Sequence edits to a minibinder against a Methanohalophilus Brix domain protein

The target is a probable Brix domain-containing ribosomal biogenesis protein from Methanohalophilus. Its site is a stretch of β-sheet bearing aromatic and aliphatic side chains, bordered by a helix and by loops with basic residues. All structures and effects on binding described here are computed predictions, not laboratory measurements.

Target sequence: MLISSSRSPSPPTRTLCKYLASFFNCEYVTRGKSGLEDILYGMDAETLLIVGQYHGNPASMTFLDSEGQQQLSIWMNVVFYDKPKKSSSKDSMPSIKGSGKLAGFLADLLPEGNNNSRCSIQVADDLMSFYCNGNNLFNLKIKGFKTTDD

Starting binder sequence: MTFDEYEDAKEELEELVKNGNYEEAREFLKSLPPPDREFIVQFFDSQDDDVGKILRALLKSIQ

Co-folded model of the target and the binder:
């Protein structure tokens, strides 16, 4: 998975990108003047996560496939508590926990973490909570989401 | 529409509404494919502000 943002990201938007990249142990690529097509052309990953903003605050996460098609869009506010440590290469994807509709779509979109992962995402339709080693790092207060099935 | 086109459309619509250019905003929505109109307005609905309320009303006026 590759992480990027809207053009001209605000400081908190950049912070969320860095937190997500550290949490998922993946690359954050800055937009600069690049168009989305340039990022997709150079991308070796199957999924691109774009963090969007509204009035300088993180407001969306959009998951795109390698062709740039939206697979999942999430609208949210973020609350930061603690900085993720960058994982070692032997840490896999965090485990996705929860039983709601959003949890199901995320579990299908993202590879499931192995039993060695100390990181997890607790997912409800109104809240995503990001944990490593029992420590809550940041939360997304979910305002809504849309999938390809809608 | 691409993600960048979608972001540009959101910025244009917000500016038109904030400046009171409601007919221009309505025509801009009308220029988009119907799925894209709904998707953009759903984003603004999530922001729970006056811009979103106006855009939802404009979208209903097209239908």
């Amino acid at each position: 998975m590759l992480i990027s943002s809207s053009r001209s990201p605000s400081p908190p938007t950049r912070t969320l990108c860095k937190y997500l990249a550290s949490f998922f142990n993946c690359e954050y690529v800055t937009r600069g003047k690049s168009g989305l097509e340039d990022i997709l052309y150079g991308m070796d990953a199957e999924t691109l996560l774009i963090v969007g903003q509204y009035h300088g605050n993180p407001a969306s996460m959009t998951f795109l496939d390698s062709e740039g098609q939206q697979q999942l869009s999430i609208w949210m506010n973020v609350v930061f508590y603690d900085k993720p440590k960058k994982s070692s290469s032997k840490d896999s994807m965090p485990s996705i926990k929860g039983s709601g509709k959003l949890a199901g779509f995320l579990a299908d979109l993202l590879p499931e973490g192995n039993n060695n992962s100390r990181c997890s995402i607790q997912v409800a339709d109104d809240l995503m909570s990001f944990y490593c080693n029992g420590n809550n790092l940041f939360n997304l207060k979910i305002k809504g989401f849309k999938t390809t099935d809608d | 529409m691409t993600f960048d086109e979608y972001e540009d459309a959101k910025e244009e619509l917000e500016e038109l509404v904030k400046n009171g250019n409601y007919e221009e905003a309505r025509e801009f929505l009308k220029s988009l494919p119907p799925p894209d109109r709904e998707f953009i307005v759903q984003f603004f609905d999530s922001q729970d502000d006056d811009v979103g309320k106006i855009l939802r009303a404009l979208l209903k006026s097209i239908q």

The 63-residue binder engages mainly through helices 1 and 3. In helix 1, Phe3 rests against target Ile50 and Thr62, while Asp4 pairs with target Arg7 and Arg31. Helix 3 covers target Tyr54 and Trp75. Each variant is compared with the parent sequence, meaning the best design up to that point.

Variant 1. Asp8Gln is expected to reduce affinity. In helix 1, Asp8 forms a salt bridge with target Arg7, whereas the neutral glutamine finds no lasting partner. Binder Asp4 also stops packing against Arg7, suggesting that the charge helps hold this arginine in place. Asp8 is retained.

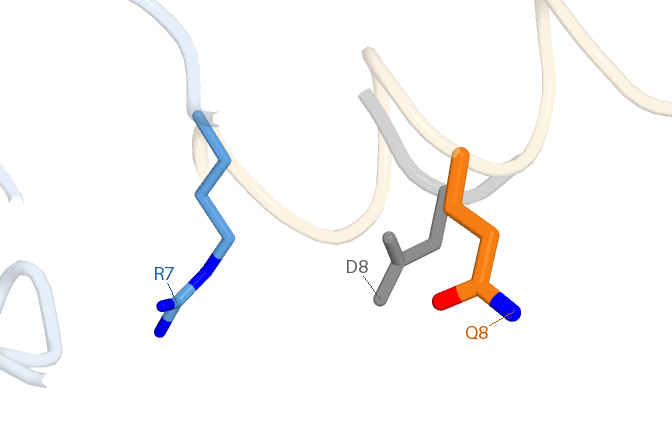
Asp8Gln is shown near target Arg7, with the old side chain gray, the new one orange and the target blue. Only one of the repeated predictions is pictured each time, with dashes for its possible hydrogen bonds; some don't hold up in repeat predictions, and the text doesn't count them.

Variant 2. With Tyr6Gln, the modelled interface improves. The helix 1 tyrosine has no stable contact, but glutamine hydrogen-bonds to target Gln70, probably because its flexible amide can adopt a geometry the ring cannot. This variant becomes the parent sequence.

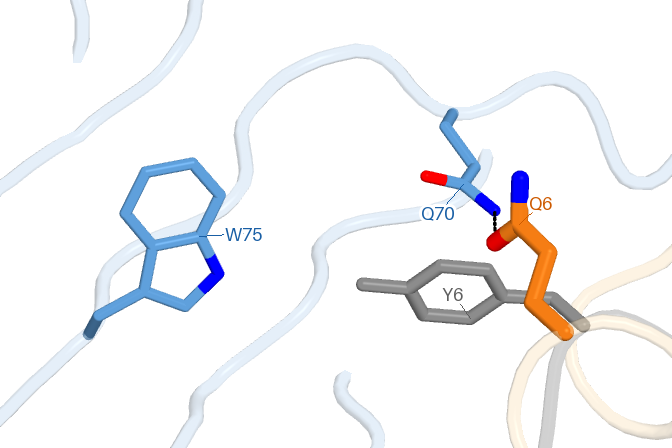
Tyr6Gln is shown with target Gln70 and Trp75.

Variant 3. Gln47Ile/Ile54Val is expected to enhance affinity. In helix 3, Gln47 touches only target Tyr54, while isoleucine also reaches Ala59, Trp75 and Lys143. Binder Ser46 gains a hydrogen bond to the target Lys143 backbone, and binder Asp48 replaces Asp49 in bonding to target Tyr54. Binder position 54, in helix 4, makes no lasting contact before or after. Better nonpolar coverage is a plausible cause, although the edits are not tested separately. Both are carried forward.

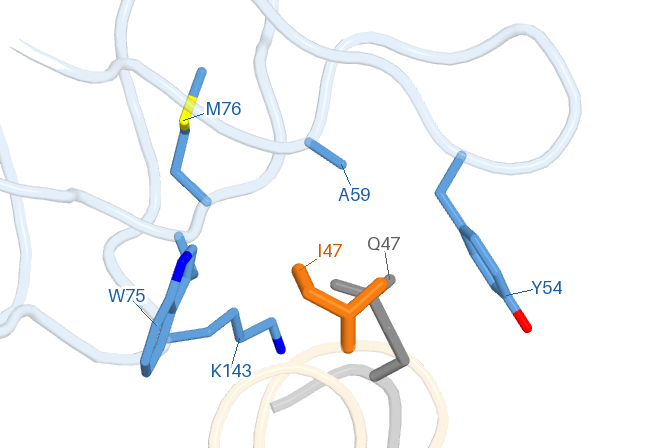
Gln47Ile is shown with target Tyr54, Ala59, Trp75, Met76 and Lys143.

Variant 4. Ile47Val leaves predicted affinity about the same. Shorter by one carbon, valine keeps target Tyr54 but loses Ala59, Trp75 and Lys143, so those extra contacts appear dispensable. The parent sequence keeps isoleucine.

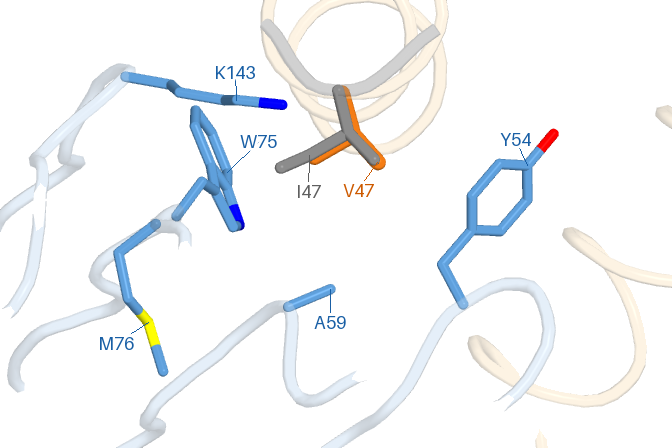
Ile47Val is shown with target Tyr54, Ala59, Trp75, Met76 and Lys143.

Variant 5. With Lys18Asn/Asp48Leu, the modelled interface deteriorates sharply. Binder loop residue Asp48 packs against and hydrogen-bonds to target Tyr54, and leucine does neither. In helix 1, Asn18 gives up only a glancing contact with target Tyr54 and His55. Loss of the aspartate seems the likelier cause, but it is not isolated. Neither edit is kept.

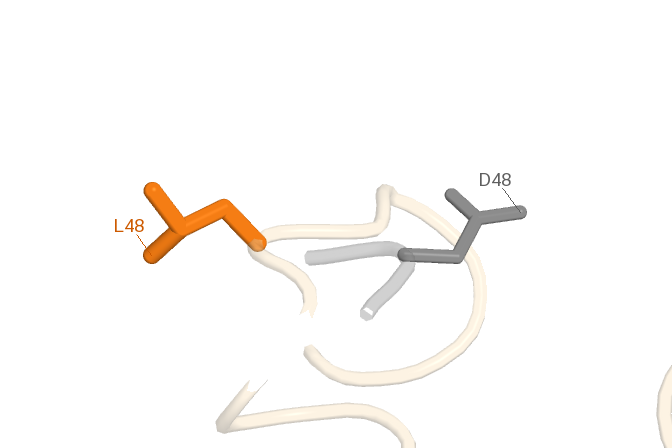
Asp48Leu is shown with the old binder laid onto the new pose and no target residue close enough to draw.

Variant 6. Thr2Asp/Glu7Asn/Lys18Trp/Phe44Val is expected to reduce affinity greatly. In the parent sequence, Phe44 of helix 3 lies against target Tyr54, Glu7 and Lys18 only graze the target, and Thr2 has no lasting partner. The variant cannot be placed reliably on the target, so its contacts offer no explanation. All four edits are discarded.

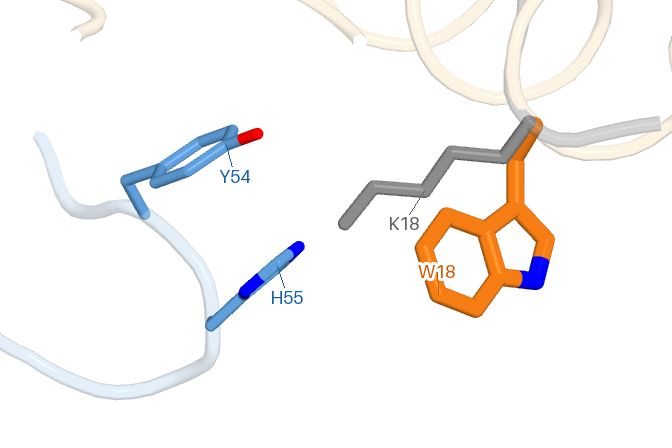
Lys18Trp is shown near target Tyr54 and His55, with the variant laid onto the earlier design's pose.

Variant 7. Glu14Ala has little effect on predicted affinity. In helix 1, Glu14 hydrogen-bonds to target Tyr54 and His55, while alanine merely touches Tyr54. New interactions elsewhere, including a hydrogen bond from binder Lys18 to target His55, may compensate. The edit is not adopted.

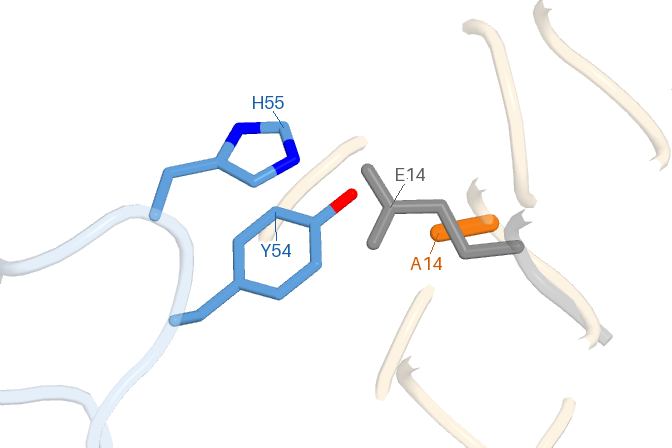
Glu14Ala is shown with target Tyr54 and His55.

Variant 8. Phe3Ile/Asp4Phe/Phe39Tyr/Val51Trp makes the modelled interface deteriorate severely. Binder Ile3 keeps most partners of Phe3, and Phe4 reaches target Ile39 and Ile50. However, Phe4 cannot reproduce the aspartate's salt bridge to target Arg31 or its hydrogen bond to the Leu36 backbone. Binder Tyr39 only skims the sheet, while Trp51 in helix 4 meets target His55. The added nonpolar contact may not repay the lost polar bonds, though no single edit can be blamed. None is kept.

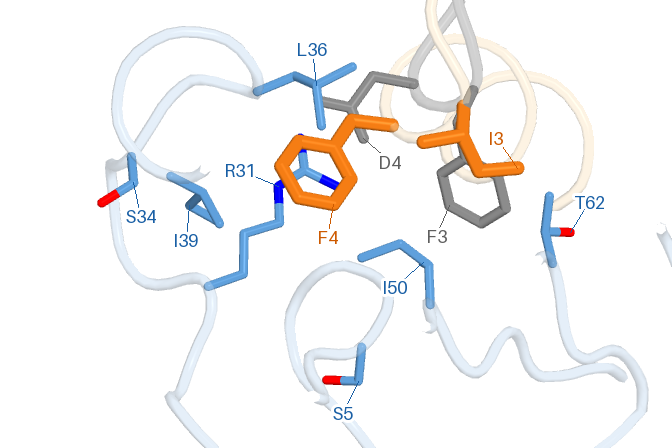
Asp4Phe and Phe3Ile are shown with target residues including Arg31, Leu36, Ile39, Ile50 and Thr62.

Variant 9. Gln42Val is expected to reduce affinity. This helix 3 position still touches target Trp75 but loses its hydrogen bond to Lys146. Binder Ser46 also loses its bond to target Lys143, and binder Ile47 leaves target Ala59. One possibility is that β-branched valine fits this point of the helix poorly and shifts its seating. Gln42 stays.

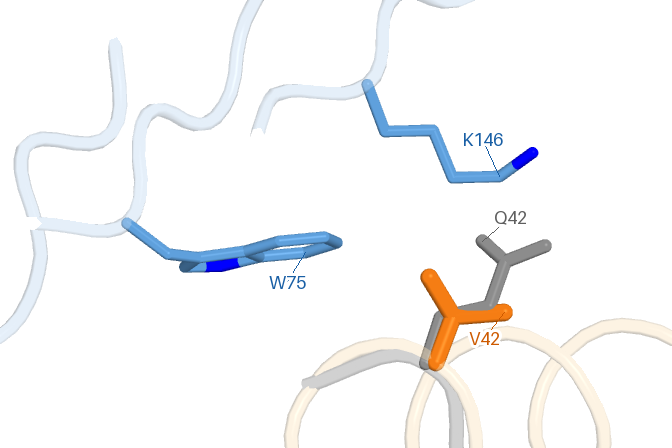
Gln42Val is shown with target Trp75 and Lys146.

Variant 10. After Phe39Val, the modelled interface is about as favorable as before. The helix 3 phenylalanine lies across target Ser73, Trp75 and Lys146, whereas valine reaches only Lys146. The ring therefore seems to add little. The parent sequence is unchanged.

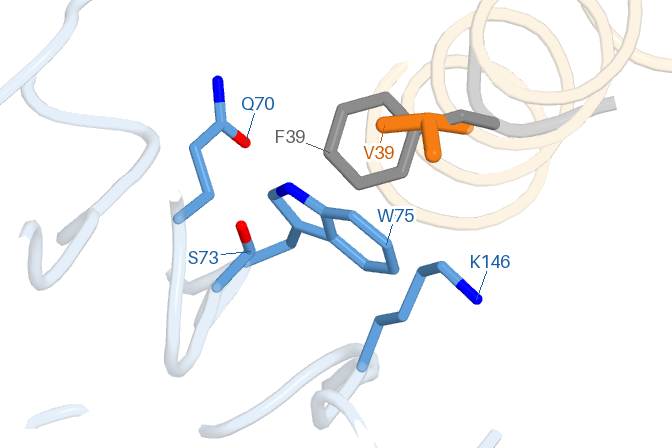
Phe39Val is shown with target Gln70, Ser73, Trp75 and Lys146.

Variant 11. Gln6Ser/Ile47Tyr is expected to reduce affinity substantially. The shorter Ser6 loses the hydrogen bond to target Gln70. Tyr47 retains the isoleucine's partners and bonds to the backbone of target Ala59 and Met76, but binder Ser46 parts from target Lys143. Either the lost Gln70 bond or crowding by the larger ring could be responsible. Both edits are dropped.

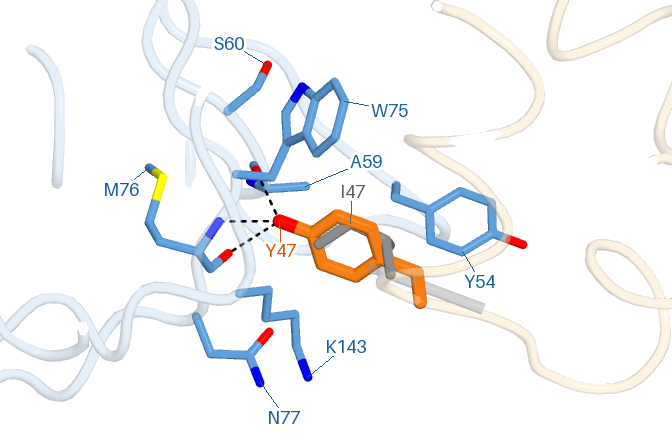
Ile47Tyr is shown with target residues including Tyr54, Ala59, Trp75, Met76 and Lys143.

Variant 12. Glu14Asp/Lys18Glu/Phe39Val/Ser46Ala leaves predicted affinity essentially level. Asp14 preserves the bonds to target Tyr54 and His55, and Glu18 adds one to His55. Val39 again touches only target Lys146. Ala46 cannot bond to the target Lys143 backbone but remains against Trp75 and Lys143, while binder Phe43 and Ile47 gain target Ala59 and Met76, respectively. Gains and losses may cancel, and the set is not adopted.

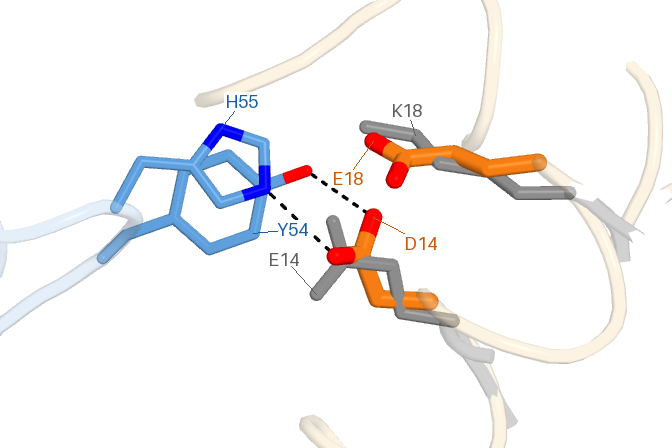
Glu14Asp and Lys18Glu are shown with target Tyr54 and His55.

Variant 13. With Glu7Asp/Gln42Ala, the modelled interface neither improves nor deteriorates. Binder position 7 remains at the fringe, near target Ser6. Ala42 keeps target Trp75 without bonding to Lys146, which suggests that valine's penalty at this position arises more from its shape than from the missing bond. The parent sequence stands.

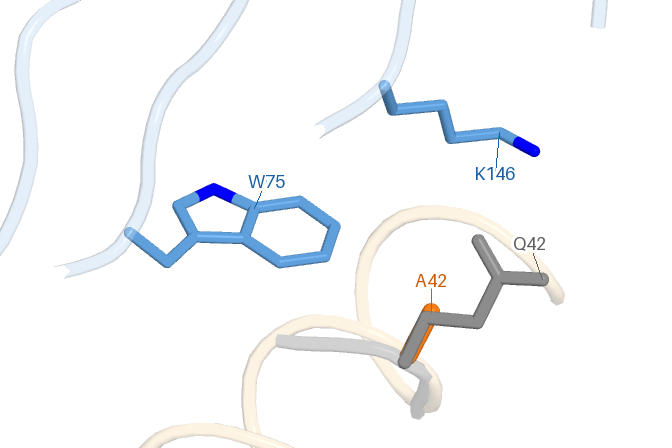
Gln42Ala is shown with target Trp75 and Lys146.

Variant 14. Thr2Asn/Glu14Asp/Lys18Arg/Ser46Ala is expected to enhance affinity. In the N-terminal loop, Asn2 gains contact with target Leu36, and Arg18 lies against target His55, which lysine only brushed. Asp14 and Ala46 behave as in variant 12, with the same added helix 3 contacts. Because that variant brings no net gain, Asn2 or Arg18 may make the difference, the latter perhaps because its flat guanidinium group suits a histidine ring. Neither is isolated, and all four edits are carried forward.

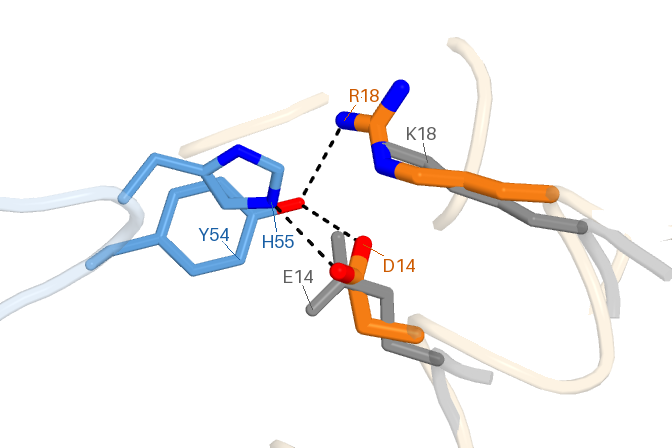
Glu14Asp and Lys18Arg are shown with target Tyr54 and His55.

Variant 15. Gln42Glu produces no appreciable change in predicted affinity. Contact with target Trp75 persists, and the hydrogen bond to Lys146 becomes a salt bridge. The cost of desolvating the charges may offset their attraction. Glutamine is retained.

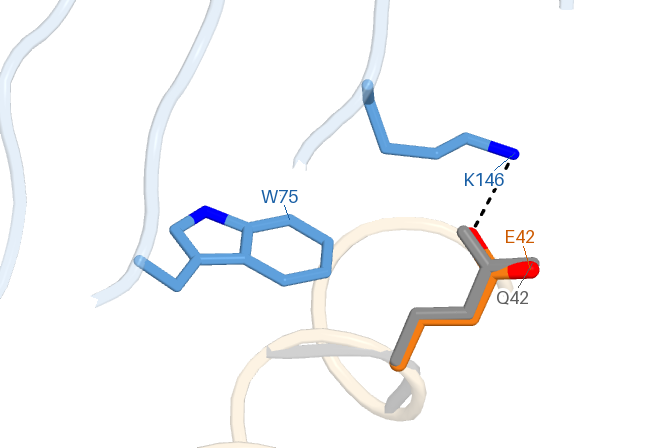
Gln42Glu is shown with target Trp75 and Lys146.

Variant 16. Under Glu7Gln/Gln42Glu, the modelled interface holds steady. Binder Glu42 again pairs with target Lys146, and Gln7, like the glutamate before it, only grazes target Ser6, Gly52 and Gln53. Charge at binder position 7 thus appears unimportant. Neither edit is kept.

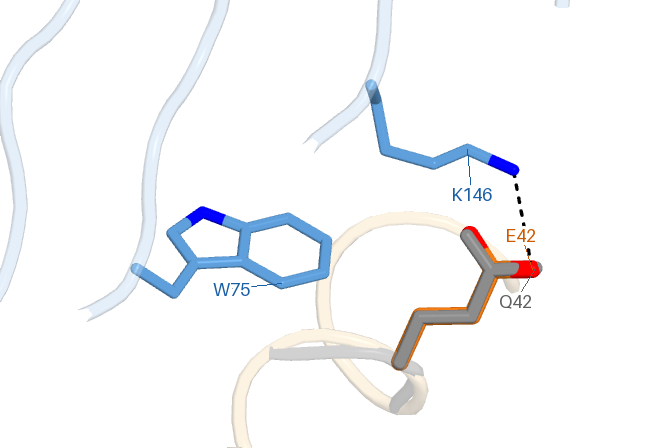
Gln42Glu is shown in this double variant with target Trp75 and Lys146.

The best design overall is variant 14, which carries Thr2Asn/Tyr6Gln/Glu14Asp/Lys18Arg/Ser46Ala/Gln47Ile/Ile54Val. Its interface is predicted with confidence, and the edits together are expected to enhance affinity greatly over the starting binder.

Final binder sequence: MNFDEQEDAKEELDELVRNGNYEEAREFLKSLPPPDREFIVQFFDAIDDDVGKVLRALLKSIQ

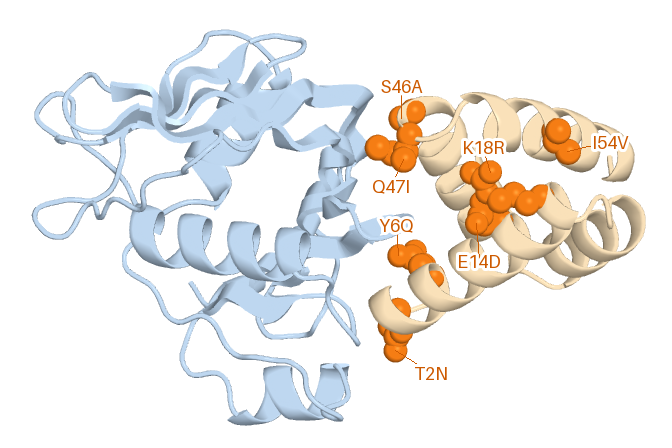
The final complex is shown with the target pale blue, the binder pale orange and the side chains that differ from the start as orange spheres.

The predictions favor a binder that covers target Tyr54, Ala59 and Trp75 with a nonpolar helical face, here Phe43, Phe44, Ala46 and an aliphatic residue at position 47, either isoleucine or valine. Binder Phe3 covers a second patch at target Ile50 and Thr62. Around these patches, the favored designs place polar partners: Asp4 and Asp8 by the target arginines, Gln6 at target Gln70, and Asp48 at target Tyr54. Binder Asp14 and Arg18 meet target His55 in the best design, although position 14 also accepts glutamate or alanine. Binder position 7 tolerates aspartate or glutamine, position 39 valine, and position 42 alanine or glutamate.

The predictions disfavor glutamine at binder position 8 and valine at 42. With less certainty, because the edits come in combination, they also argue against hydrophobic replacements for Asp4 or Asp48, smaller residues in place of Gln6 or Phe44, and tyrosine at position 47.